# Tuning a nanobody against ribosome-binding factor A

The starting design is a 123-residue nanobody with no reliably modelled position on its target, ribosome-binding factor A from Candidatus Falkowbacteria. All structures and binding outcomes here are computed predictions, not measurements.

Target sequence: MSLRTEQFSKLLKRELGEYFLKEIEFPNGCFATITRINVAPDLKYGEVWLSILPEKFVPVALKTISKRIHGFEKKFFKKSSSKFIPKLIFKLDTGESEAEEVERLIAQIQDESNSIK

Starting nanobody: QVQLVESGGGLVQAGGSLRLSCAASGRTFSDDNMAWFRQAPGKEREFVAAVYWSGSTEYADSVKGRFTISRDNAKNTVFLQMNSLKPEDTAVYYCAAGGRFDLVYYEEVYDYWGQGTQVTVSS

Predicted structure:
């Protein structure tokens, strides 16, 4: 793993994290964070791993990010000294045992939501 | 002015085959994921199959081994070959394209959608 890809991943994680906080309005109770970024050695692609909790918010959070990601890419890559702009590919970091615990807790609350509807 | 236009739907007997096409225009999608979703009456729209920009494919469990997704980047077109069709495959089939997500099962990640084509499988 090259020093350049590590430095770029660190910068990207910081900038995208700040963008999430500053420019993206997630639903109340939705927590979306970047858990890690893996940039390919040739810098053509970057994998952005997301944690979105509780899991019920995943569809709406992905939609919200999808609407805003072009704005981020524009701002971030103007700052970059690289001739190369990696294509960002977003993935879910489920942390499967944690996601399963959250889902069980949400299922226990589920009957109140259904009765409201 | 991006458009996705599905074709190839129709009525077919159970056990039969159909091939759906989705022609895209207004931009090139060779660098994007493309997918098929379907919606049966009274049900939520569900994932059927996707082909990644890399050429890799994913399928819903209910269609694995029966359906094959493919793409022709030169024609800016994605296809869905549906074999061994069952009445439960009856739905409106939608083409979707775009987005920067490896999360192809989520309809929310696609930027562009077609109007759909009806597939009806009689028993």
């Amino acid at each position: 793993m090259s020093l350049r890809t590590e430095q770029f991943s660190k910068l990207l994680k910081r900038e995208l994290g700040e963008y999430f906080l500053k420019e993206i309005e997630f639903p109340n109770g939705c927590f979306a964070t970047i858990t890690r970024i893996n940039v390919a050695p040739d810098l053509k692609y970057g994998e952005v791993w997301l944690s979105i909790l509780p899991e019920k918010f995943v569809p709406v959070a992905l939609k919200t990010i999808s609407k805003r990601i072009h704005g981020f890419e524009k701002k971030f890559f103007k700052k970059s000294s690289s001739k190369f702009i990696p294509k960002l590919i977003f993935k879910l970091d489920t942390g499967e045992s944690e996601a399963e615990e959250v889902e069980r807790l949400i299922a226990q609350i589920q009957d109140e939501s259904n009765s409201i509807k | 002015q991006v458009q996705l236009v599905e074709s190839g739907g129709g009525l077919v007997q159970a056990g039969g085959s159909l091939r759906l096409s989705c022609a895209a225009s207004g931009r090139t999608f060779s660098d994007d994921n493309m997918a098929w979703f379907r919606q049966a009456p009274g049900k939520e729209r569900e994932f059927v199959a996707a082909v990644y920009w890399s050429g890799s494919t994913e399928y819903a469990d209910s269609v694995k081994g029966r359906f094959t997704i493919s793409r022709d980047n030169a024609k800016n077109t994605v296809f869905l070959q549906m074999n061994s069709l069952k009445p439960e495959d009856t739905a409106v089939y939608y083409c979707a394209a775009g987005g920067r997500f490896d999360l192809v099962y989520y309809e929310e990640v696609y930027d562009y959608w077609g109007q759909g084509t009806q597939v009806t499988v009689s028993s």

Numbering runs sequentially along each chain, without an antibody scheme. Every mutation is made in the best nanobody so far, called the incumbent.

## Design 1: p.Arg100Ser

Arg100 lies in CDR3, the nanobody's third binding loop, and has no dependable contacts. Shrinking it to serine is predicted to weaken binding. The mutation removes both reach and positive charge, but neither complex is defined well enough to say which matters. Arginine stays.

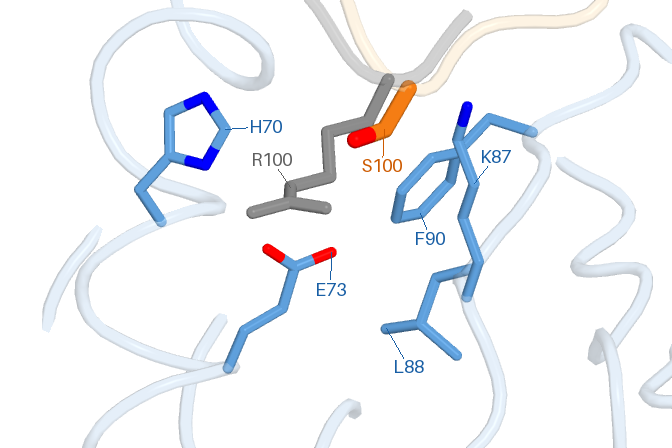
The p.Arg100Ser site, with the old side chain gray, the new one orange, and target residues including His70, Glu73 and Phe90 blue. These views use one predicted model apiece and draw its polar contacts as dashes; the discussion ignores those that don't recur across predictions.

## Design 2: p.Leu103Glu and p.Glu108Val

These mutations move a negative charge along CDR3, between two positions whose partners are so far unknown. The expected effect on affinity is detrimental. The variant's placement is also uncertain, so contacts offer no explanation, and the pair is dropped.

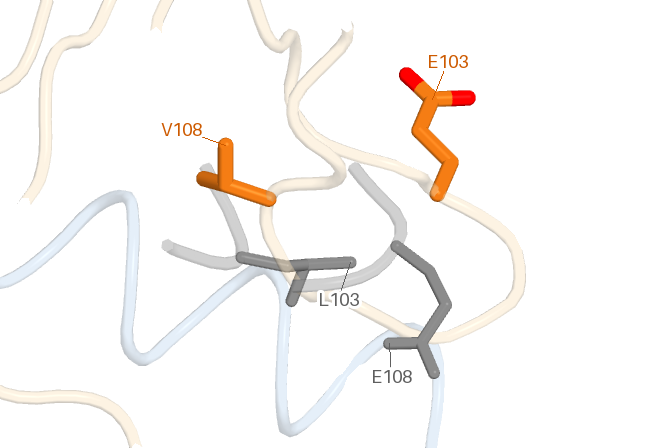
The p.Leu103Glu and p.Glu108Val sites, with the old binder laid onto the new pose and no target residue near enough to draw.

## Design 3: p.Arg100Gln and p.Asp102Phe

Two charged CDR3 residues, neither with established contacts, become a neutral amide and an aromatic ring. Placed in the incumbent, they shift predicted binding unfavorably. No clear binding mode emerges, and neither mutation can be blamed alone or is kept.

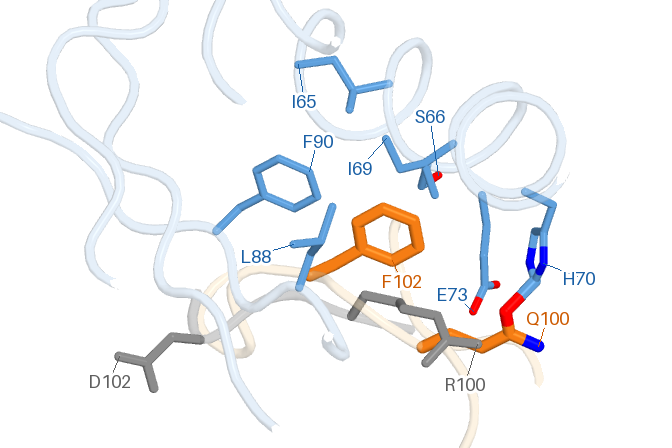
The p.Arg100Gln and p.Asp102Phe sites with target residues including Ile69, His70 and Phe90.

## Design 4: p.Asp102Phe and p.Tyr106His

Phenylalanine again replaces Asp102, while CDR3's Tyr106, also without known partners, becomes the smaller histidine. Modelled engagement of the target wanes. The complex remains too uncertain to show why, and the starting design holds its place.

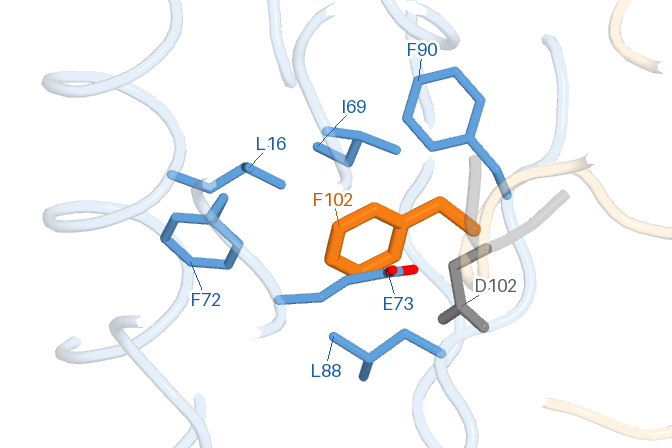
The p.Asp102Phe site near target Leu16, Phe72 and Phe90, with the old binder laid onto the new pose.

## Design 5: p.Tyr105Gly

Consider p.Tyr105Gly, which strips away a CDR3 side chain with no assigned contacts. In the prediction, it tends to leave binding about the same. The nanobody still lacks a settled position, and the ring may contribute little in this background. Tyrosine is retained.

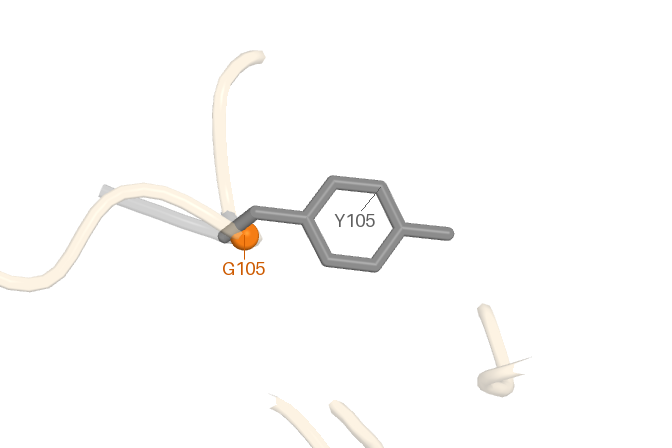
The p.Tyr105Gly site, with no target residue near enough to draw.

## Design 6: p.Arg100Lys

Lysine preserves the charge of Arg100, whose partners remain unresolved, but swaps its flat guanidinium group for an amine. The mutation weakens predicted binding and is discarded. There are no trustworthy contacts to inspect, though positive charge alone is apparently insufficient here.

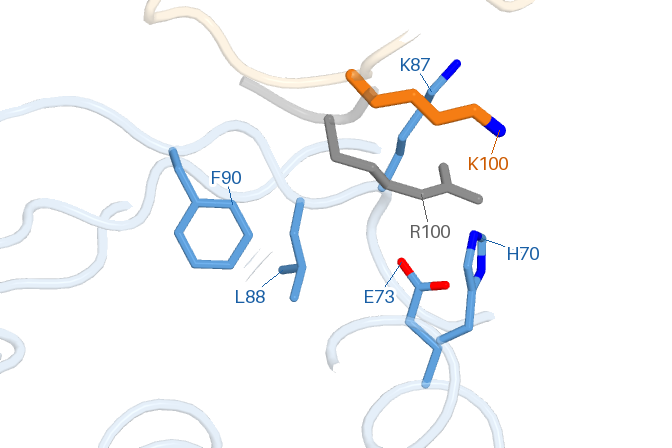
The p.Arg100Lys site with target residues including His70, Glu73 and Lys87.

## Design 7: p.Tyr52Arg and p.Arg100Trp

The second binding loop, CDR2, trades an aromatic residue for arginine, while CDR3 does the reverse. Neither old residue has reliable contacts. The expected effect on affinity is strongly beneficial, and this design becomes the incumbent.

The nanobody now has a defined seat. Its Trp100 nestles between Ile69, His70 and Glu73 on a target helix and Leu88 and Phe90 on a target strand. It also hydrogen-bonds to His70, and its backbone pairs with that of Phe90.

A broad indole ring plausibly fills this largely nonpolar site better than arginine, lysine, glutamine or serine. The nanobody's Arg52 makes no lasting target contact, but the mutations arrive together, so their contributions cannot be separated.

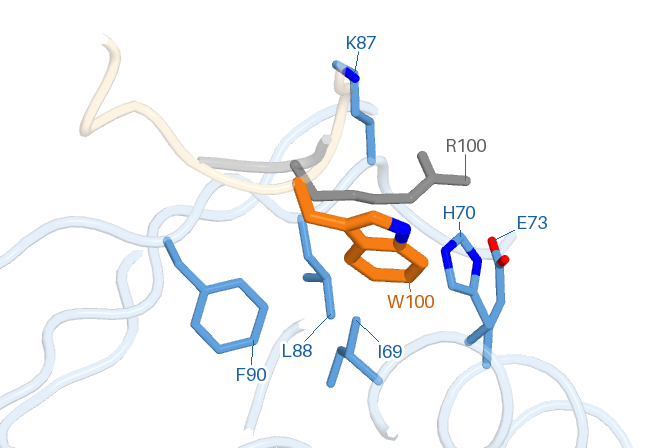
The p.Arg100Trp site with target residues including Ile69, His70, Leu88 and Phe90.

## Design 8: p.Phe101Tyr and p.Tyr106Ser

In the new incumbent's CDR3, Phe101 rests against target Leu62, Ile65, Ser66 and Phe90, while Tyr106 covers target Val58, Pro59 and Leu62. Together, the mutations shift predicted binding sharply for the worse.

The defined pose disappears, and both are rejected. An added hydroxyl may be unwelcome in the mostly hydrophobic surroundings of position 101, and serine is probably too short to replace the ring at 106.

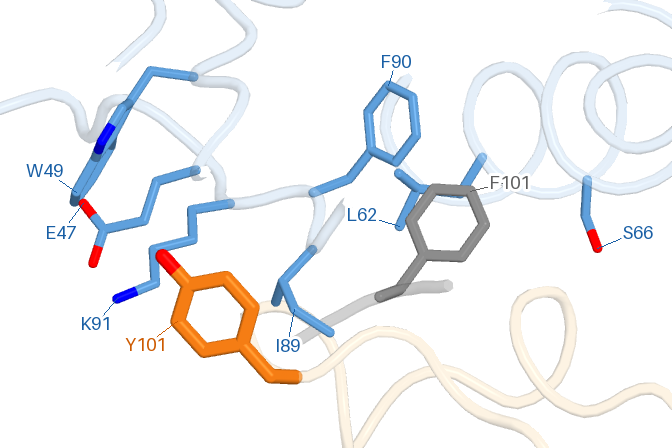
The p.Phe101Tyr site near target Leu62, Ser66 and Phe90, with the variant laid onto the earlier design's pose.

## Design 9: p.Phe101Ile and p.Leu103Ile

The nanobody's Phe101 bridges the target's helix and strand, and Leu103 touches target Leu62 and Leu92. With isoleucine at both positions, computed engagement falls steeply.

The variant can no longer be placed reliably and is set aside. Both side chains remain hydrophobic, which suggests that shape matters: isoleucine has no flat face and branches close to the backbone.

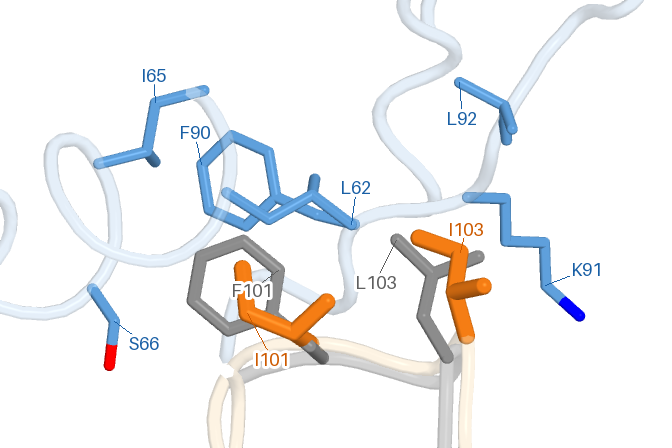
The p.Phe101Ile and p.Leu103Ile sites with target residues including Leu62, Phe90 and Leu92.

## Design 10: p.Asp102Gln

Consider glutamine in place of Asp102, which lies against target Ile89 and Lys91 and shares a backbone hydrogen bond with Phe90. This tends to worsen modelled binding.

Gln102 keeps the backbone bond and the Lys91 contact but loses Ile89. Elsewhere, the nanobody's Trp53 parts from target Lys87, and its Tyr106 from target Leu62. The shorter, negatively charged aspartate may better suit this lysine-bearing strand, and it stays.

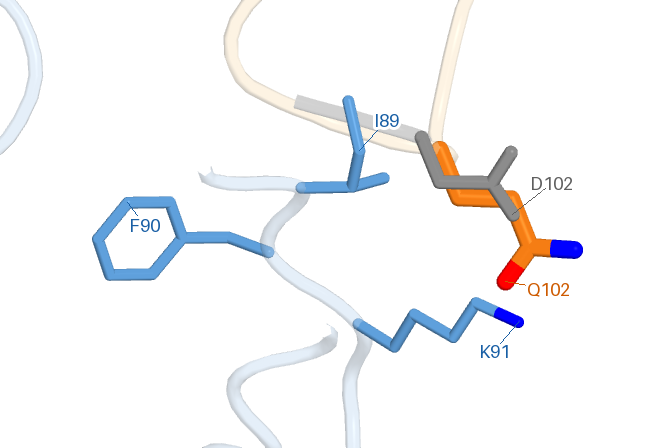
The p.Asp102Gln site with target Ile89, Phe90 and Lys91.

## Design 11: p.Phe101Tyr and p.Tyr106Phe

Phe101, between target Leu62 and Phe90, gains a hydroxyl, while Tyr106, over target Val58, Pro59 and Leu62, loses one. The pair greatly weakens predicted binding and is not kept.

The pose becomes uncertain even with a ring preserved at 106. Suspicion therefore falls on Tyr101, shared with design 8, although neither design tests it alone.

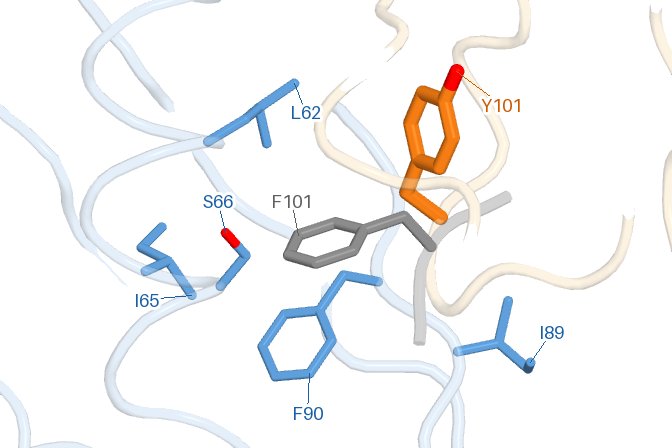
The p.Phe101Tyr site with target residues including Leu62, Ile65 and Phe90.

## Design 12: p.Phe101Leu

Here only Phe101 changes, putting an aliphatic side chain where the ring meets target Leu62, Ile65, Ser66 and Phe90. The computed effect on affinity is severely detrimental.

No convincing pose survives, so phenylalanine remains. Together with the isoleucine and tyrosine designs, this suggests a pocket that needs a full aromatic ring without a polar tip.

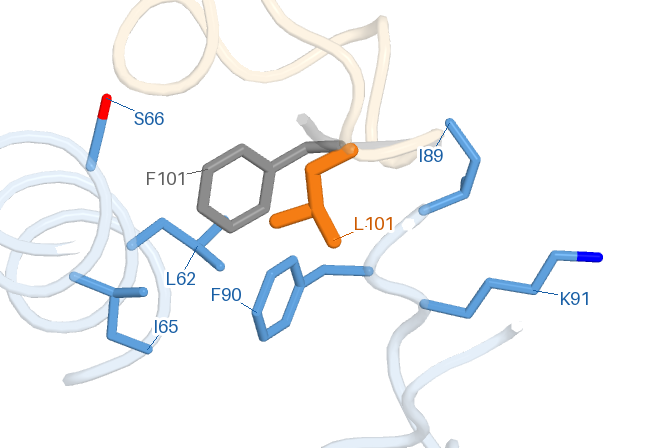
The p.Phe101Leu site near target Leu62, Ile65 and Phe90, with the variant laid onto the earlier design's pose.

## Design 13: p.Asp111Leu

Asp111, near the end of CDR3, hydrogen-bonds to target Ser66. Putting leucine there moves the incumbent's predicted binding in an unfavorable direction.

Leu111 still touches Ser66, but its side chain cannot form a hydrogen bond. Nonpolar contact seems a poor substitute at this spot, and the mutation is dropped.

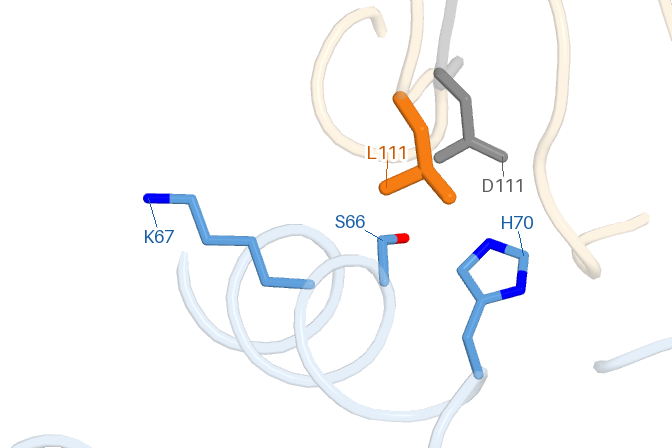
The p.Asp111Leu site with target Ser66, Lys67 and His70.

## Design 14: p.Asp111Glu

The same aspartate, bonded to target Ser66, now grows by one methylene and keeps its charge. Predicted engagement of the target intensifies, making this the incumbent.

Glu111 switches partners, leaning on target His70 and hydrogen-bonding to it. The extra length probably brings the carboxylate to a more favorable polar interaction, one that leucine cannot offer.

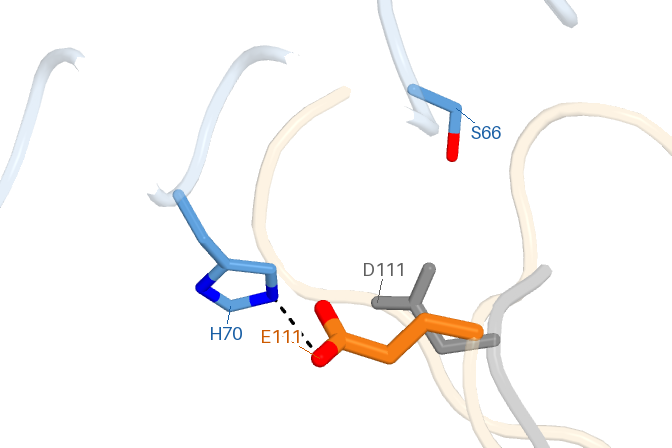
The p.Asp111Glu site with target Ser66 and His70.

## Design 15: p.Val109Ala

Consider p.Val109Ala, which trims a CDR3 side chain that sits against target Leu62. It tends to improve computed binding and is carried forward.

Ala109 only grazes Leu62. Meanwhile, the nanobody's Leu103 gains contact with target Lys91, and its Trp53 loses contact with target Lys87. A smaller residue may let the loop settle more comfortably, though the contacts alone do not clearly explain the gain.

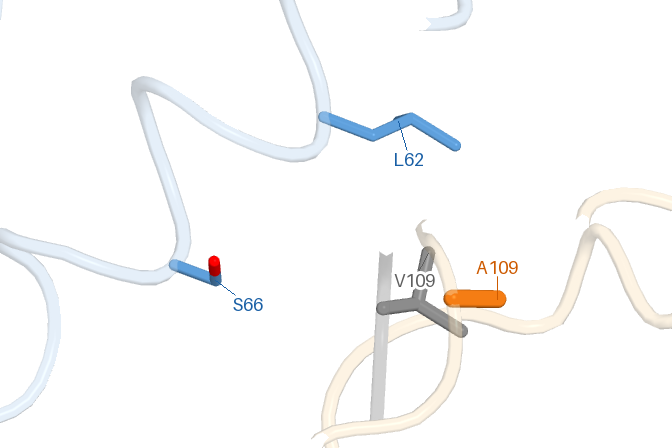
The p.Val109Ala site with target Leu62 and Ser66.

## Design 16: p.Asp102Gln alongside Ala109 and Glu111

In the updated incumbent, Asp102 still touches target Ile89 and Lys91 and pairs with the Phe90 backbone. Glutamine is again predicted to weaken binding, and aspartate stays.

As before, the backbone bond and Lys91 contact persist while Ile89 is lost. This time the nanobody's Leu103 also leaves target Lys91, and its Glu108 leaves target Leu62. Distant losses in both backgrounds suggest that Asp102 helps position the loop.

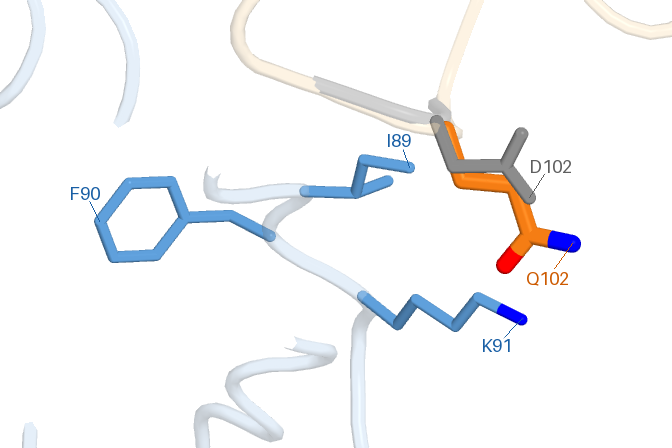
The p.Asp102Gln site in the updated background, with target Ile89, Phe90 and Lys91.

## The resulting nanobody

Design 15 is the best overall, carrying p.Tyr52Arg, p.Arg100Trp, p.Val109Ala and p.Asp111Glu. Its predicted binding is far better than the starting design's, with moderate confidence in the modelled interface.

Final sequence: QVQLVESGGGLVQAGGSLRLSCAASGRTFSDDNMAWFRQAPGKEREFVAAVRWSGSTEYADSVKGRFTISRDNAKNTVFLQMNSLKPEDTAVYYCAAGGWFDLVYYEEAYEYWGQGTQVTVSS

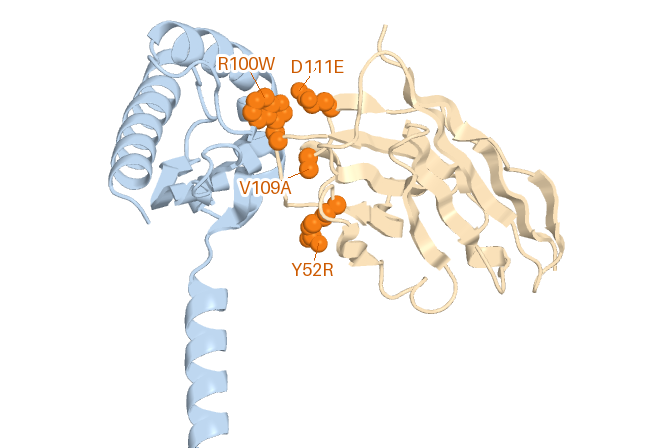
The whole final complex, with the target pale blue, the binder pale orange and side chains that differ from the start as orange spheres.

## What this target wants from a binder

The predictions favor a CDR3 that spans the target's helical surface and neighboring strand, with binder positions 100 and 102 making backbone hydrogen bonds to target Phe90. At the center, they favor a large aromatic residue at 100, with the caveat that tryptophan is tested only alongside Arg52, then phenylalanine at 101 and a short acid at 102.

Around this core, the best model places the binder's Leu103, Tyr106 and Glu108 against target Leu62, though none is tested alone. Position 109 does better with small alanine than with valine, and position 111 with an acid long enough to reach target His70.

The predictions argue against lengthening and neutralizing Asp102, making position 111 nonpolar and, above all, replacing Phe101, where even hydrophobic leucine carries a large expected cost.